Editing an antibody Fv against ribonuclease VapC

The starting design is an antibody Fv modelled against ribonuclease VapC from Spirochaetales. Nothing here is measured: all structures and effects on binding are computed.

Starting design: VH: EVQLQESGPSLVKPSQTLSLTCSVTGDSVTNHSWSWIRKFPGNKLEYMGYISRFGVPLYHPSLKSRISITRDTSKNQYYLQLNSVTTEDTATYYCASRRRPVWGAGTTVTVSS VL: DIVLTQSPATLSVTPGDSVSLSCRASQSIKKNLHWYQQKSHESPRLLIKYASERASGIPSRFSGSGSGTDFTLSINSVETEDFGMYFCQQNYGRIWTFGGGTKLEIK

Target: MEYLCDTNVVGELMRREPDPRLLQWFRTMDRVFISVITVEETLFGLRRKGLVHKEAWFRRFLLGAAEVVPVDGETAAWAGERRGEHAAAGMTRTQADALIAACAWRRGLVVATRNVRDFEGYGLPVFNPFDQR

The predicted pose of the binder on its target:
């Protein structure tokens, strides 16, 4: 079982002193997955703030430890269906989170996130790498 | 181009420690994660574990009490240690990268008194 | 552990025949199934990755199909160089497992 990291986990990995529990877990991985949505969100945030050295780190991360999961038609359809079902039940989900969850669904991955609630209700396994046992 | 070569003893006595070296050429050992895999007589393959690009190992649960996988970045090598071997550890041992993957030629180790 | 069961154990054919090798997983592994060839005195050679993608340099007579638990390697018009052992392997988990192998031999 391998992991898809959400945008916030990737953001924490780029910090000067990342959470040591996250780092300890991350260092055991051969690779992690990230959604193409996370690539867009991360580069948008880094460019908006002019964070050149973090952008260089992220591009190395994309070439090495990360595998990018695209959004194809089936992935997009699943995301729309789940987000629509949640909205009909009174639960507003962002499009980005729904598409990230769909990428994890498409590849049979565990969602790695600090915010487990953001990914509840998709029927996916969810793991918080900030919670050590 | 990445190339891998196993080295070590061909014969080990029961209860001893089996120690193997994988020499990596064509890339740095820190750029990939690296596996040890063995093939028993009768063609059964067993994945033993890996060492991550960050130097952290993960082991098959059945072996975790007696296996160690380590690396030496200055020699561009990684290693297998298997403690307390029995005749059931007789196999051909392969090193391999986890991605692509690239395999070494394999080295046959016999455990016999 | 995810168990991969290959069948048949041995497949005897004449060059020019087309064949199919089966691999069944004990649980869904989506498309995380890979096929290897191993000839005598050689290292395993990757043929098919992710159920259906040919690895670089692999002839088009090799193809793969399947998803979930049932997977097939097909060889159209077997050539003399194709005889040997074939293994399936899963990387759905971080600990890989392998099938028991199918020996492809000349009839």
């Amino acid at each position: 079982m391998e992991y898809l990291c959400d945008t916030n986990v990737v953001g924490e990995l780029m910090r000067r002193e990342p959470d040591p529990r996250l780092l300890q877990w991350f260092r055991t991985m051969d690779r992690v997955f990230i959604s193409v949505i996370t690539v867009e969100e991360t580069l948008f945030g880094l460019r908006r703030k002019g964070l050149v050295h973090k952008e260089a780190w992220f591009r190395r991360f994309l070439l090495g430890a990360a595998e990018v999961v695209p959004v194809d038609g089936e992935t997009a359809a699943w995301a729309g269906e789940r987000r629509g079902e949640h909205a009909a039940a009174g639960m507003t989900r962002t499009q980005a989170d729904a598409l990230i969850a769909a990428c994890a669904w498409r590849r049979g991955l565990v969602v790695a996130t600090r915010n487990v609630r953001d990914f509840e209700g998709y029927g996916l396994p969810v793991f918080n790498p900030f919670d050590q046992r | 181009e990445v190339q891998l070569q196993e080295s070590g003893p061909s014969l080990v006595k029961p209860s001893q420690t089996l120690s193997l070296t994988c020499s990596v050429t064509g890339d740095s050992v820190t750029n990939h994660s690296w596996s040890w895999i063995r093939k028993f007589p009768g063609n059964k393959l067993e994945y033993m574990g890996y060492i991550s690009r960050f130097g952290v190992p993960l082991y098959h649960p059945s072996l975790k009490s007696r296996i160690s996988i380590t690396r030496d970045t200055s020699k561009n090598q990684y290693y297998l240690q298997l403690n307390s071997v029995t005749t059931e550890d007789t196999a051909t041992y392969y090193c391999a990268s986890r991605r692509r993957p690239v395999w070494g030629a394999g080295t046959t180790v016999t455990v016999s008194s | 552990d995810i168990v991969l069961t290959q069948s048949p154990a041995t497949l005897s054919v004449t060059p020019g025949d087309s064949v199919s090798l089966s691999c069944r997983a004990s649980q869904s592994i989506k498309k995380n199934l890979h096929w290897y060839q191993q000839k005598s005195h050689e290292s395993p050679r990757l043929l098919i990755k992710y159920a259906s993608e040919r690895a670089s340099g692999i002839p088009s007579r090799f193809s793969g199909s399947g998803s979930g638990t049932d997977f097939t390697l097909s060889i159209n018009s077997v050539e003399t160089e194709d005889f040997g052992m074939y293994f399936c392997q899963q990387n759905y988990g971080r600990i890989w497992t392998f099938g028991g192998g199918t020996k492809l031999e000349i009839k």

Numbering is sequential along each chain. Antibody residues are labelled heavy or light, and unlabelled residues belong to the target.

The heavy chain gathers around the target's loop residue Asp30. Heavy Ser33 hydrogen-bonds to it, heavy Tyr50 rests against it, heavy Arg53 reaches its backbone, and heavy Arg98 forms a salt bridge with it. Heavy Phe54 lies on helical Phe26 and Arg27, while heavy Arg99 sits near Arg31. Light Lys30 meets Gly108, and light Arg94 meets Thr28 and Met29.

Heavy Phe54Ala seems to enhance predicted affinity. The ring in CDR-H2 covers Phe26 and Arg27, whereas alanine only grazes Arg27. The pose shifts, giving heavy Arg53 a hydrogen bond to the Met29 backbone and light Lys30 one to the Gly108 backbone, although heavy Ser33 loses its packing against Asp30. Removing bulk may let the Fv settle more comfortably. This mutant becomes the template, the design on which further edits are made.

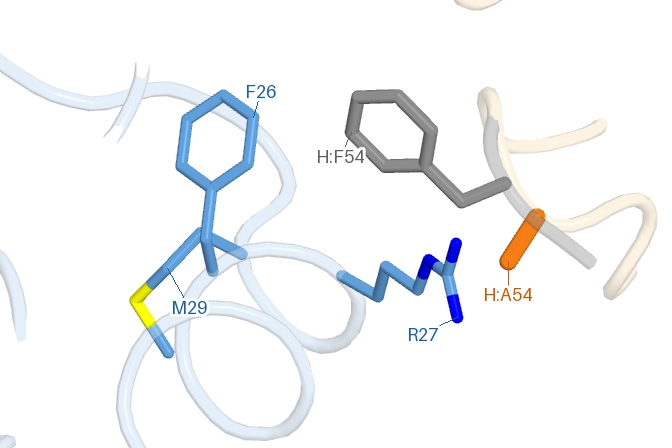
Heavy Phe54Ala beside Phe26, Arg27 and Met29, with the old side chain gray, the new one orange and target residues blue. These views use one predicted model apiece and draw its polar contacts as dashes; some don't hold up in repeat predictions, and the text doesn't count them.

If I had to sum up the prediction for heavy Ser33Val + heavy Ala54Leu, it'd be far worse. The mutant cannot be placed reliably, so there are no new contacts to read. Valine lacks the hydroxyl that serine can offer Asp30, and leucine restores bulk beside Arg27. Either could be responsible, and neither is kept.

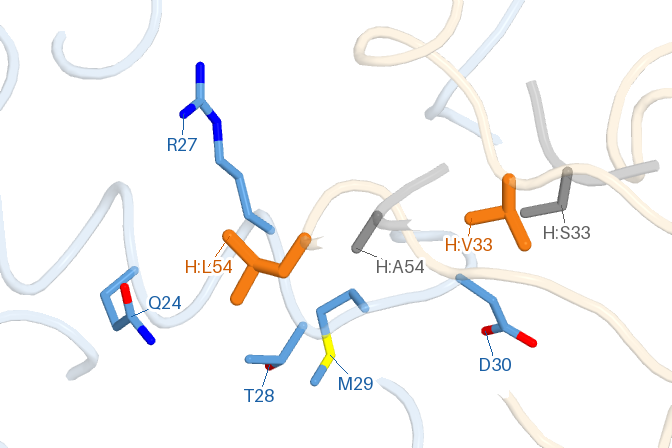
Heavy Ser33Val + heavy Ala54Leu, with Arg27, Thr28, Met29 and Asp30.

Let's talk about heavy Arg53Phe + light Lys31Gln. The pair helps modelled binding. The heavy arginine's bond to the Met29 backbone and its packing against Ala65 give way to a ring that brushes Phe26, Met29 and Asp30. In CDR-L1, a lysine pressed against the similarly charged Arg106 becomes a neutral glutamine that skims Arg106 and Arg107. Less repulsion is a plausible benefit, but the edits cannot be credited separately. Both enter the template.

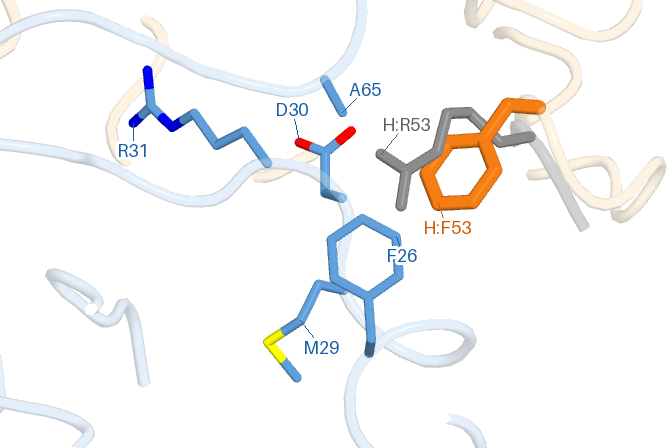
Heavy Arg53Phe among Phe26, Met29, Asp30 and Ala65.

Heavy Arg99Thr appears to raise computed affinity. This CDR-H3 arginine makes salt bridges with Asp30 and Glu67, but also holds its positive charge close to Arg31. Threonine gives up the bridges, stays against Arg31 and Glu67, and hydrogen-bonds to the Gly64 backbone. Heavy Asn31 also gains bonds to the backbones of Arg60 and Ala65. I infer that a small, neutral, polar residue suits this patch of mixed charge better. The edit is carried forward.

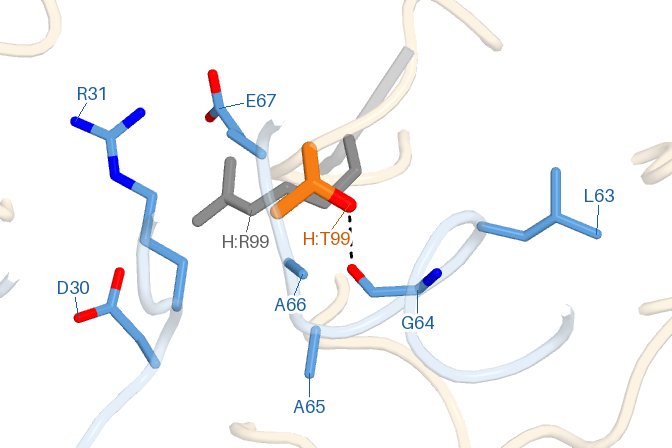
Heavy Arg99Thr near Asp30, Arg31, Gly64 and Glu67.

In a word, the prediction for heavy Arg100Lys is neutral. Both side chains lie against Leu63, and lysine adds hydrogen bonds to the backbones of Leu62 and Ala66 without evident benefit. One long, positive side chain apparently stands in for the other. The template keeps arginine.

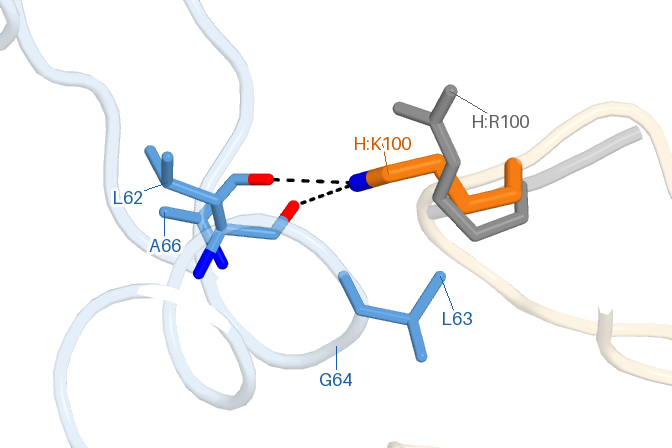
Heavy Arg100Lys beside Leu62, Leu63 and Ala66.

Let's turn to heavy Asn31Lys. It hurts predicted binding. The main-chain bond from this CDR-H1 position to Ala65 survives, but the packing against Arg60 and the bond to its backbone disappear. A longer, positive side chain is probably a poor neighbour for that arginine. Asparagine stays.

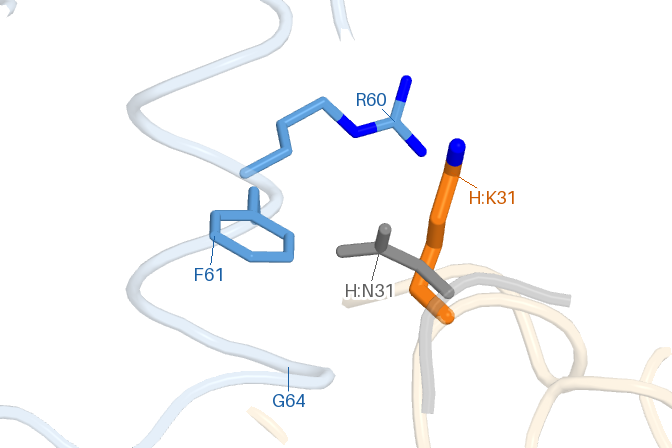
Heavy Asn31Lys with Arg60, Phe61 and Gly64.

Heavy Tyr50His + heavy Phe53Val seems to diminish modelled affinity sharply. Histidine keeps tyrosine's contact with Asp30 and adds a hydrogen bond to it. Heavy Phe53, by now nestled against Phe26, Met29, Asp30 and Ala65, shrinks to a valine that only just reaches Met29 and Ala65. Uncovering this largely hydrophobic patch is the likelier cost, though the pair does not isolate it. The template is unchanged.

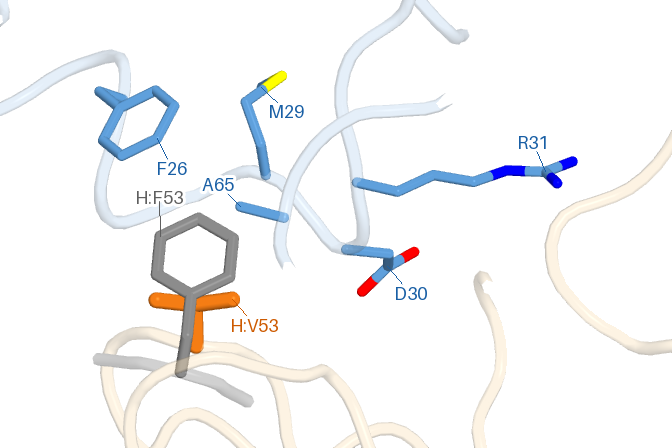
Heavy Phe53Val facing Phe26, Met29, Asp30 and Ala65.

My one word for the computed effect of heavy Ala54Tyr would be worse. Alanine now sits against Arg27, and tyrosine extends that contact to Phe26, much as the original phenylalanine does. Both rings touch more of the target yet fare worse than alanine, suggesting that bulk here compromises the wider fit. Alanine remains.

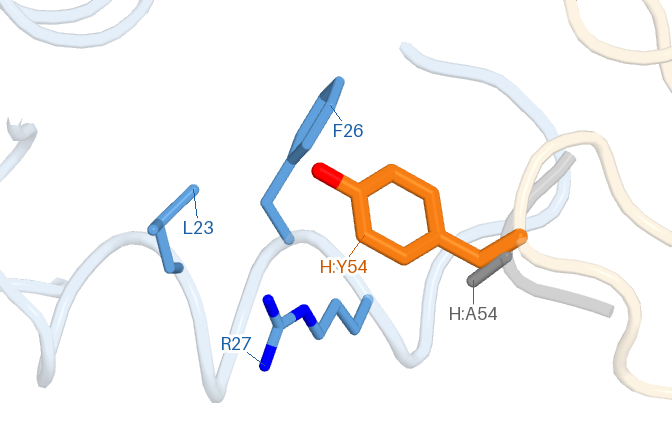
Heavy Ala54Tyr next to Leu23, Phe26 and Arg27.

Let's talk about heavy Tyr50Leu + light Lys30Tyr. Together they improve predicted binding. Leucine preserves the packing against Asp30. On the light chain, lysine's bond to the Gly108 backbone is exchanged for a ring lying across Arg107 and Gly108. Light Gln31 settles against Arg106, light Asn32 bonds to the Arg107 backbone, and heavy Arg98 gains a salt bridge with Glu2, while backbone bonds to Ala65 and Thr28 are lost. An uncharged ring may suit this arginine-rich edge better than lysine, but the gain belongs to the pair. Both join the template.

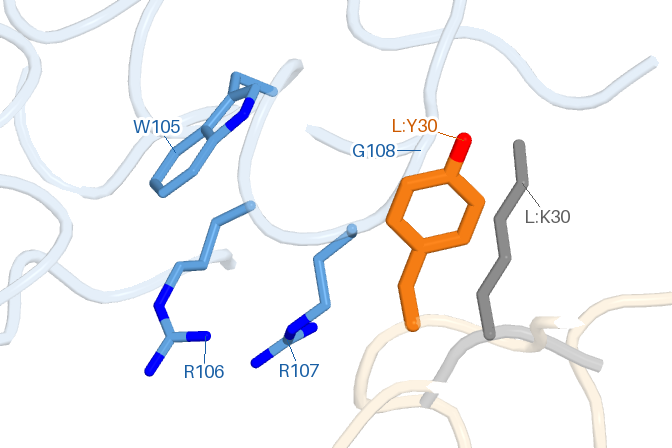
Light Lys30Tyr alongside Trp105, Arg106, Arg107 and Gly108.

Heavy Val56Ala + heavy Arg100Lys seems to leave expected affinity intact. Valine has only a glancing contact with Arg27, so alanine probably loses little by falling out of reach. Lysine stays against Leu63, trading arginine's bond to that backbone for bonds to the backbones of Leu62 and Ala66. Neither edit is adopted.

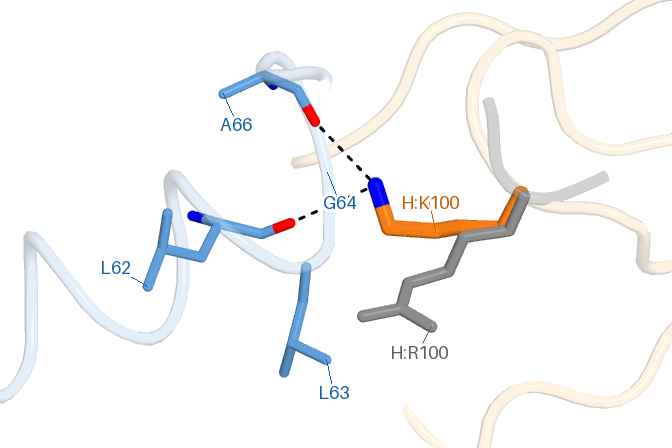
Heavy Arg100Lys with Leu62, Leu63, Gly64 and Ala66.

If I had to sum up heavy Arg100Met in a word, the prediction would be worse. Arginine lies against Leu63 and bonds to its backbone, whereas methionine finds no lasting contact. Methionine is also long and flexible, but its side chain cannot donate a hydrogen bond. Since lysine is tolerated, a positively charged donor is probably what matters. Arginine is retained.

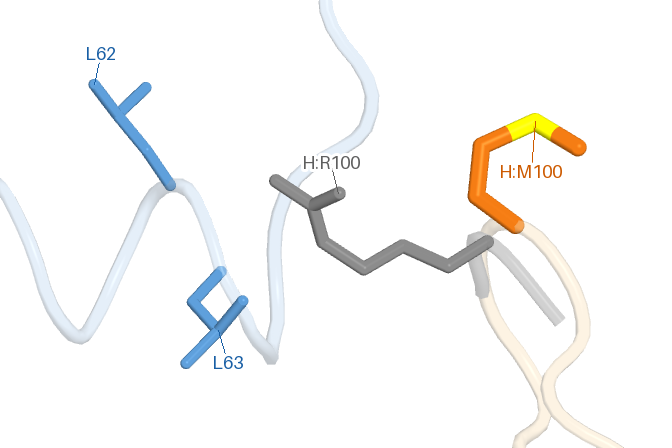
Heavy Arg100Met near Leu62 and Leu63.

Consider light Arg94Lys. It makes no appreciable difference to modelled binding. Lysine preserves the salt bridge from CDR-L3 to Asp30 and adds one to Glu2. Either positive residue appears adequate, and the contacts do not explain why the added bridge brings no gain. The template stands.

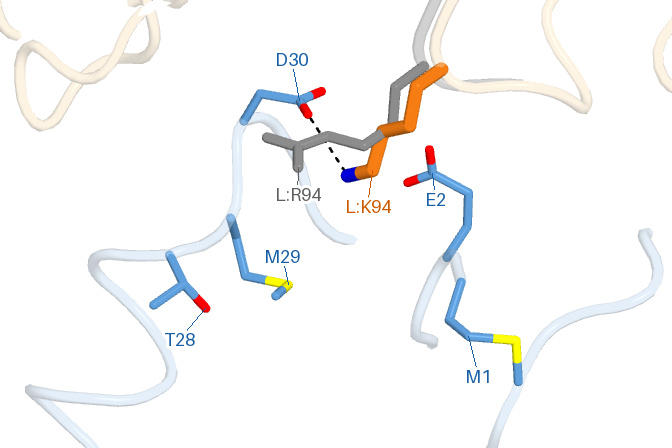
Light Arg94Lys with Glu2, Thr28, Met29 and Asp30.

Heavy Arg100Lys + light Asn91Ser appears to leave computed affinity about where it is. Lysine keeps arginine's contacts with Leu63 and also bonds to the Leu62 and Ala66 backbones. Serine loses asparagine's packing against Arg31 but retains the backbone hydrogen bond, which may explain the tolerance. These edits are not carried forward.

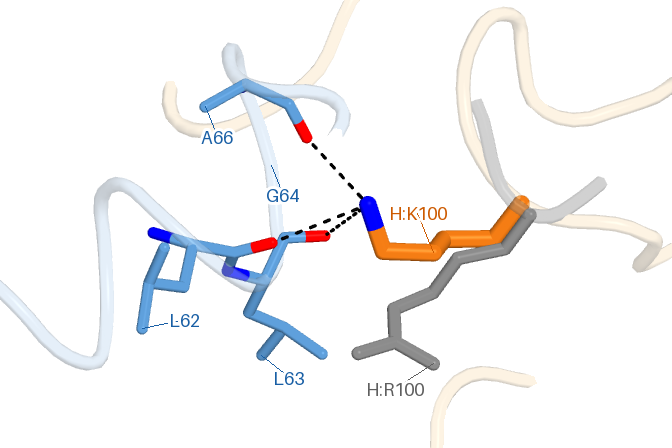
Heavy Arg100Lys by Leu62, Leu63, Gly64 and Ala66.

Put briefly, the prediction for heavy Phe53Val + heavy Arg98Trp is much worse. No trustworthy pose emerges, so I can only reason from the template. Valine removes the ring covering Phe26, Met29, Asp30 and Ala65. Tryptophan removes a positive charge near Arg31, but it adds bulk and cannot replace the salt bridges to Glu2 and Asp30. Both mutants containing heavy Phe53Val fare very poorly, though neither tests it alone. The pair is dropped.

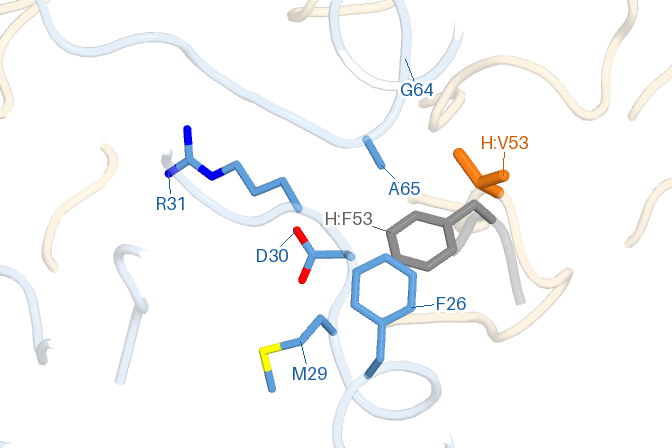
Heavy Phe53Val laid onto the template's pose, with Phe26, Met29, Asp30 and Ala65.

The best design overall carries heavy Tyr50Leu + heavy Arg53Phe + heavy Phe54Ala + heavy Arg99Thr + light Lys30Tyr + light Lys31Gln. It has a confidently modelled interface and is predicted to bind far better than the starting design.

Final design: VH: EVQLQESGPSLVKPSQTLSLTCSVTGDSVTNHSWSWIRKFPGNKLEYMGLISFAGVPLYHPSLKSRISITRDTSKNQYYLQLNSVTTEDTATYYCASRTRPVWGAGTTVTVSS VL: DIVLTQSPATLSVTPGDSVSLSCRASQSIYQNLHWYQQKSHESPRLLIKYASERASGIPSRFSGSGSGTDFTLSINSVETEDFGMYFCQQNYGRIWTFGGGTKLEIK

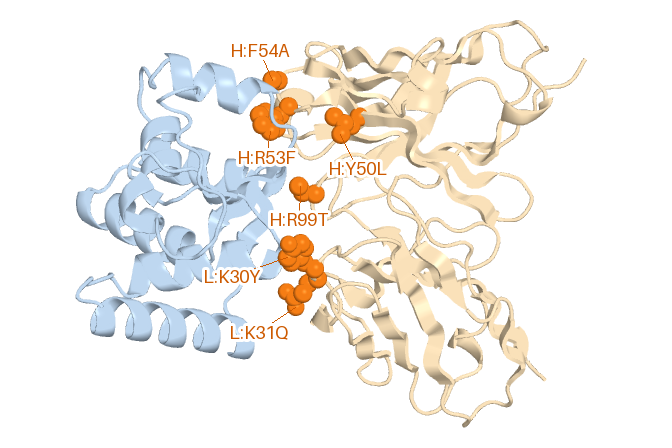
The whole final complex, with the target pale blue, the binder pale orange and side chains that differ from the start as orange spheres.

The predictions favor a binder centred on Asp30, with heavy Ser33 bonding to its backbone, heavy Leu50 against it, and positive residues at heavy 98 and light 94 pairing with its charge. They favor a small side chain at heavy 54, neutral polar ones at heavy 31 and heavy 99, and arginine or lysine at heavy 100 for the backbone around Leu63. On the evidence of paired edits, they also favor an aromatic ring at heavy 53 over Phe26, Met29 and Ala65, and uncharged light Tyr30 and light Gln31 along Arg106 to Gly108.

They argue against bulk at heavy 54, losing the charged donor at heavy 100 and, less directly, shrinking heavy 53. Positive charge is best avoided at heavy 31 and heavy 99, and probably at light 30 and light 31, where it faces the target's own arginines.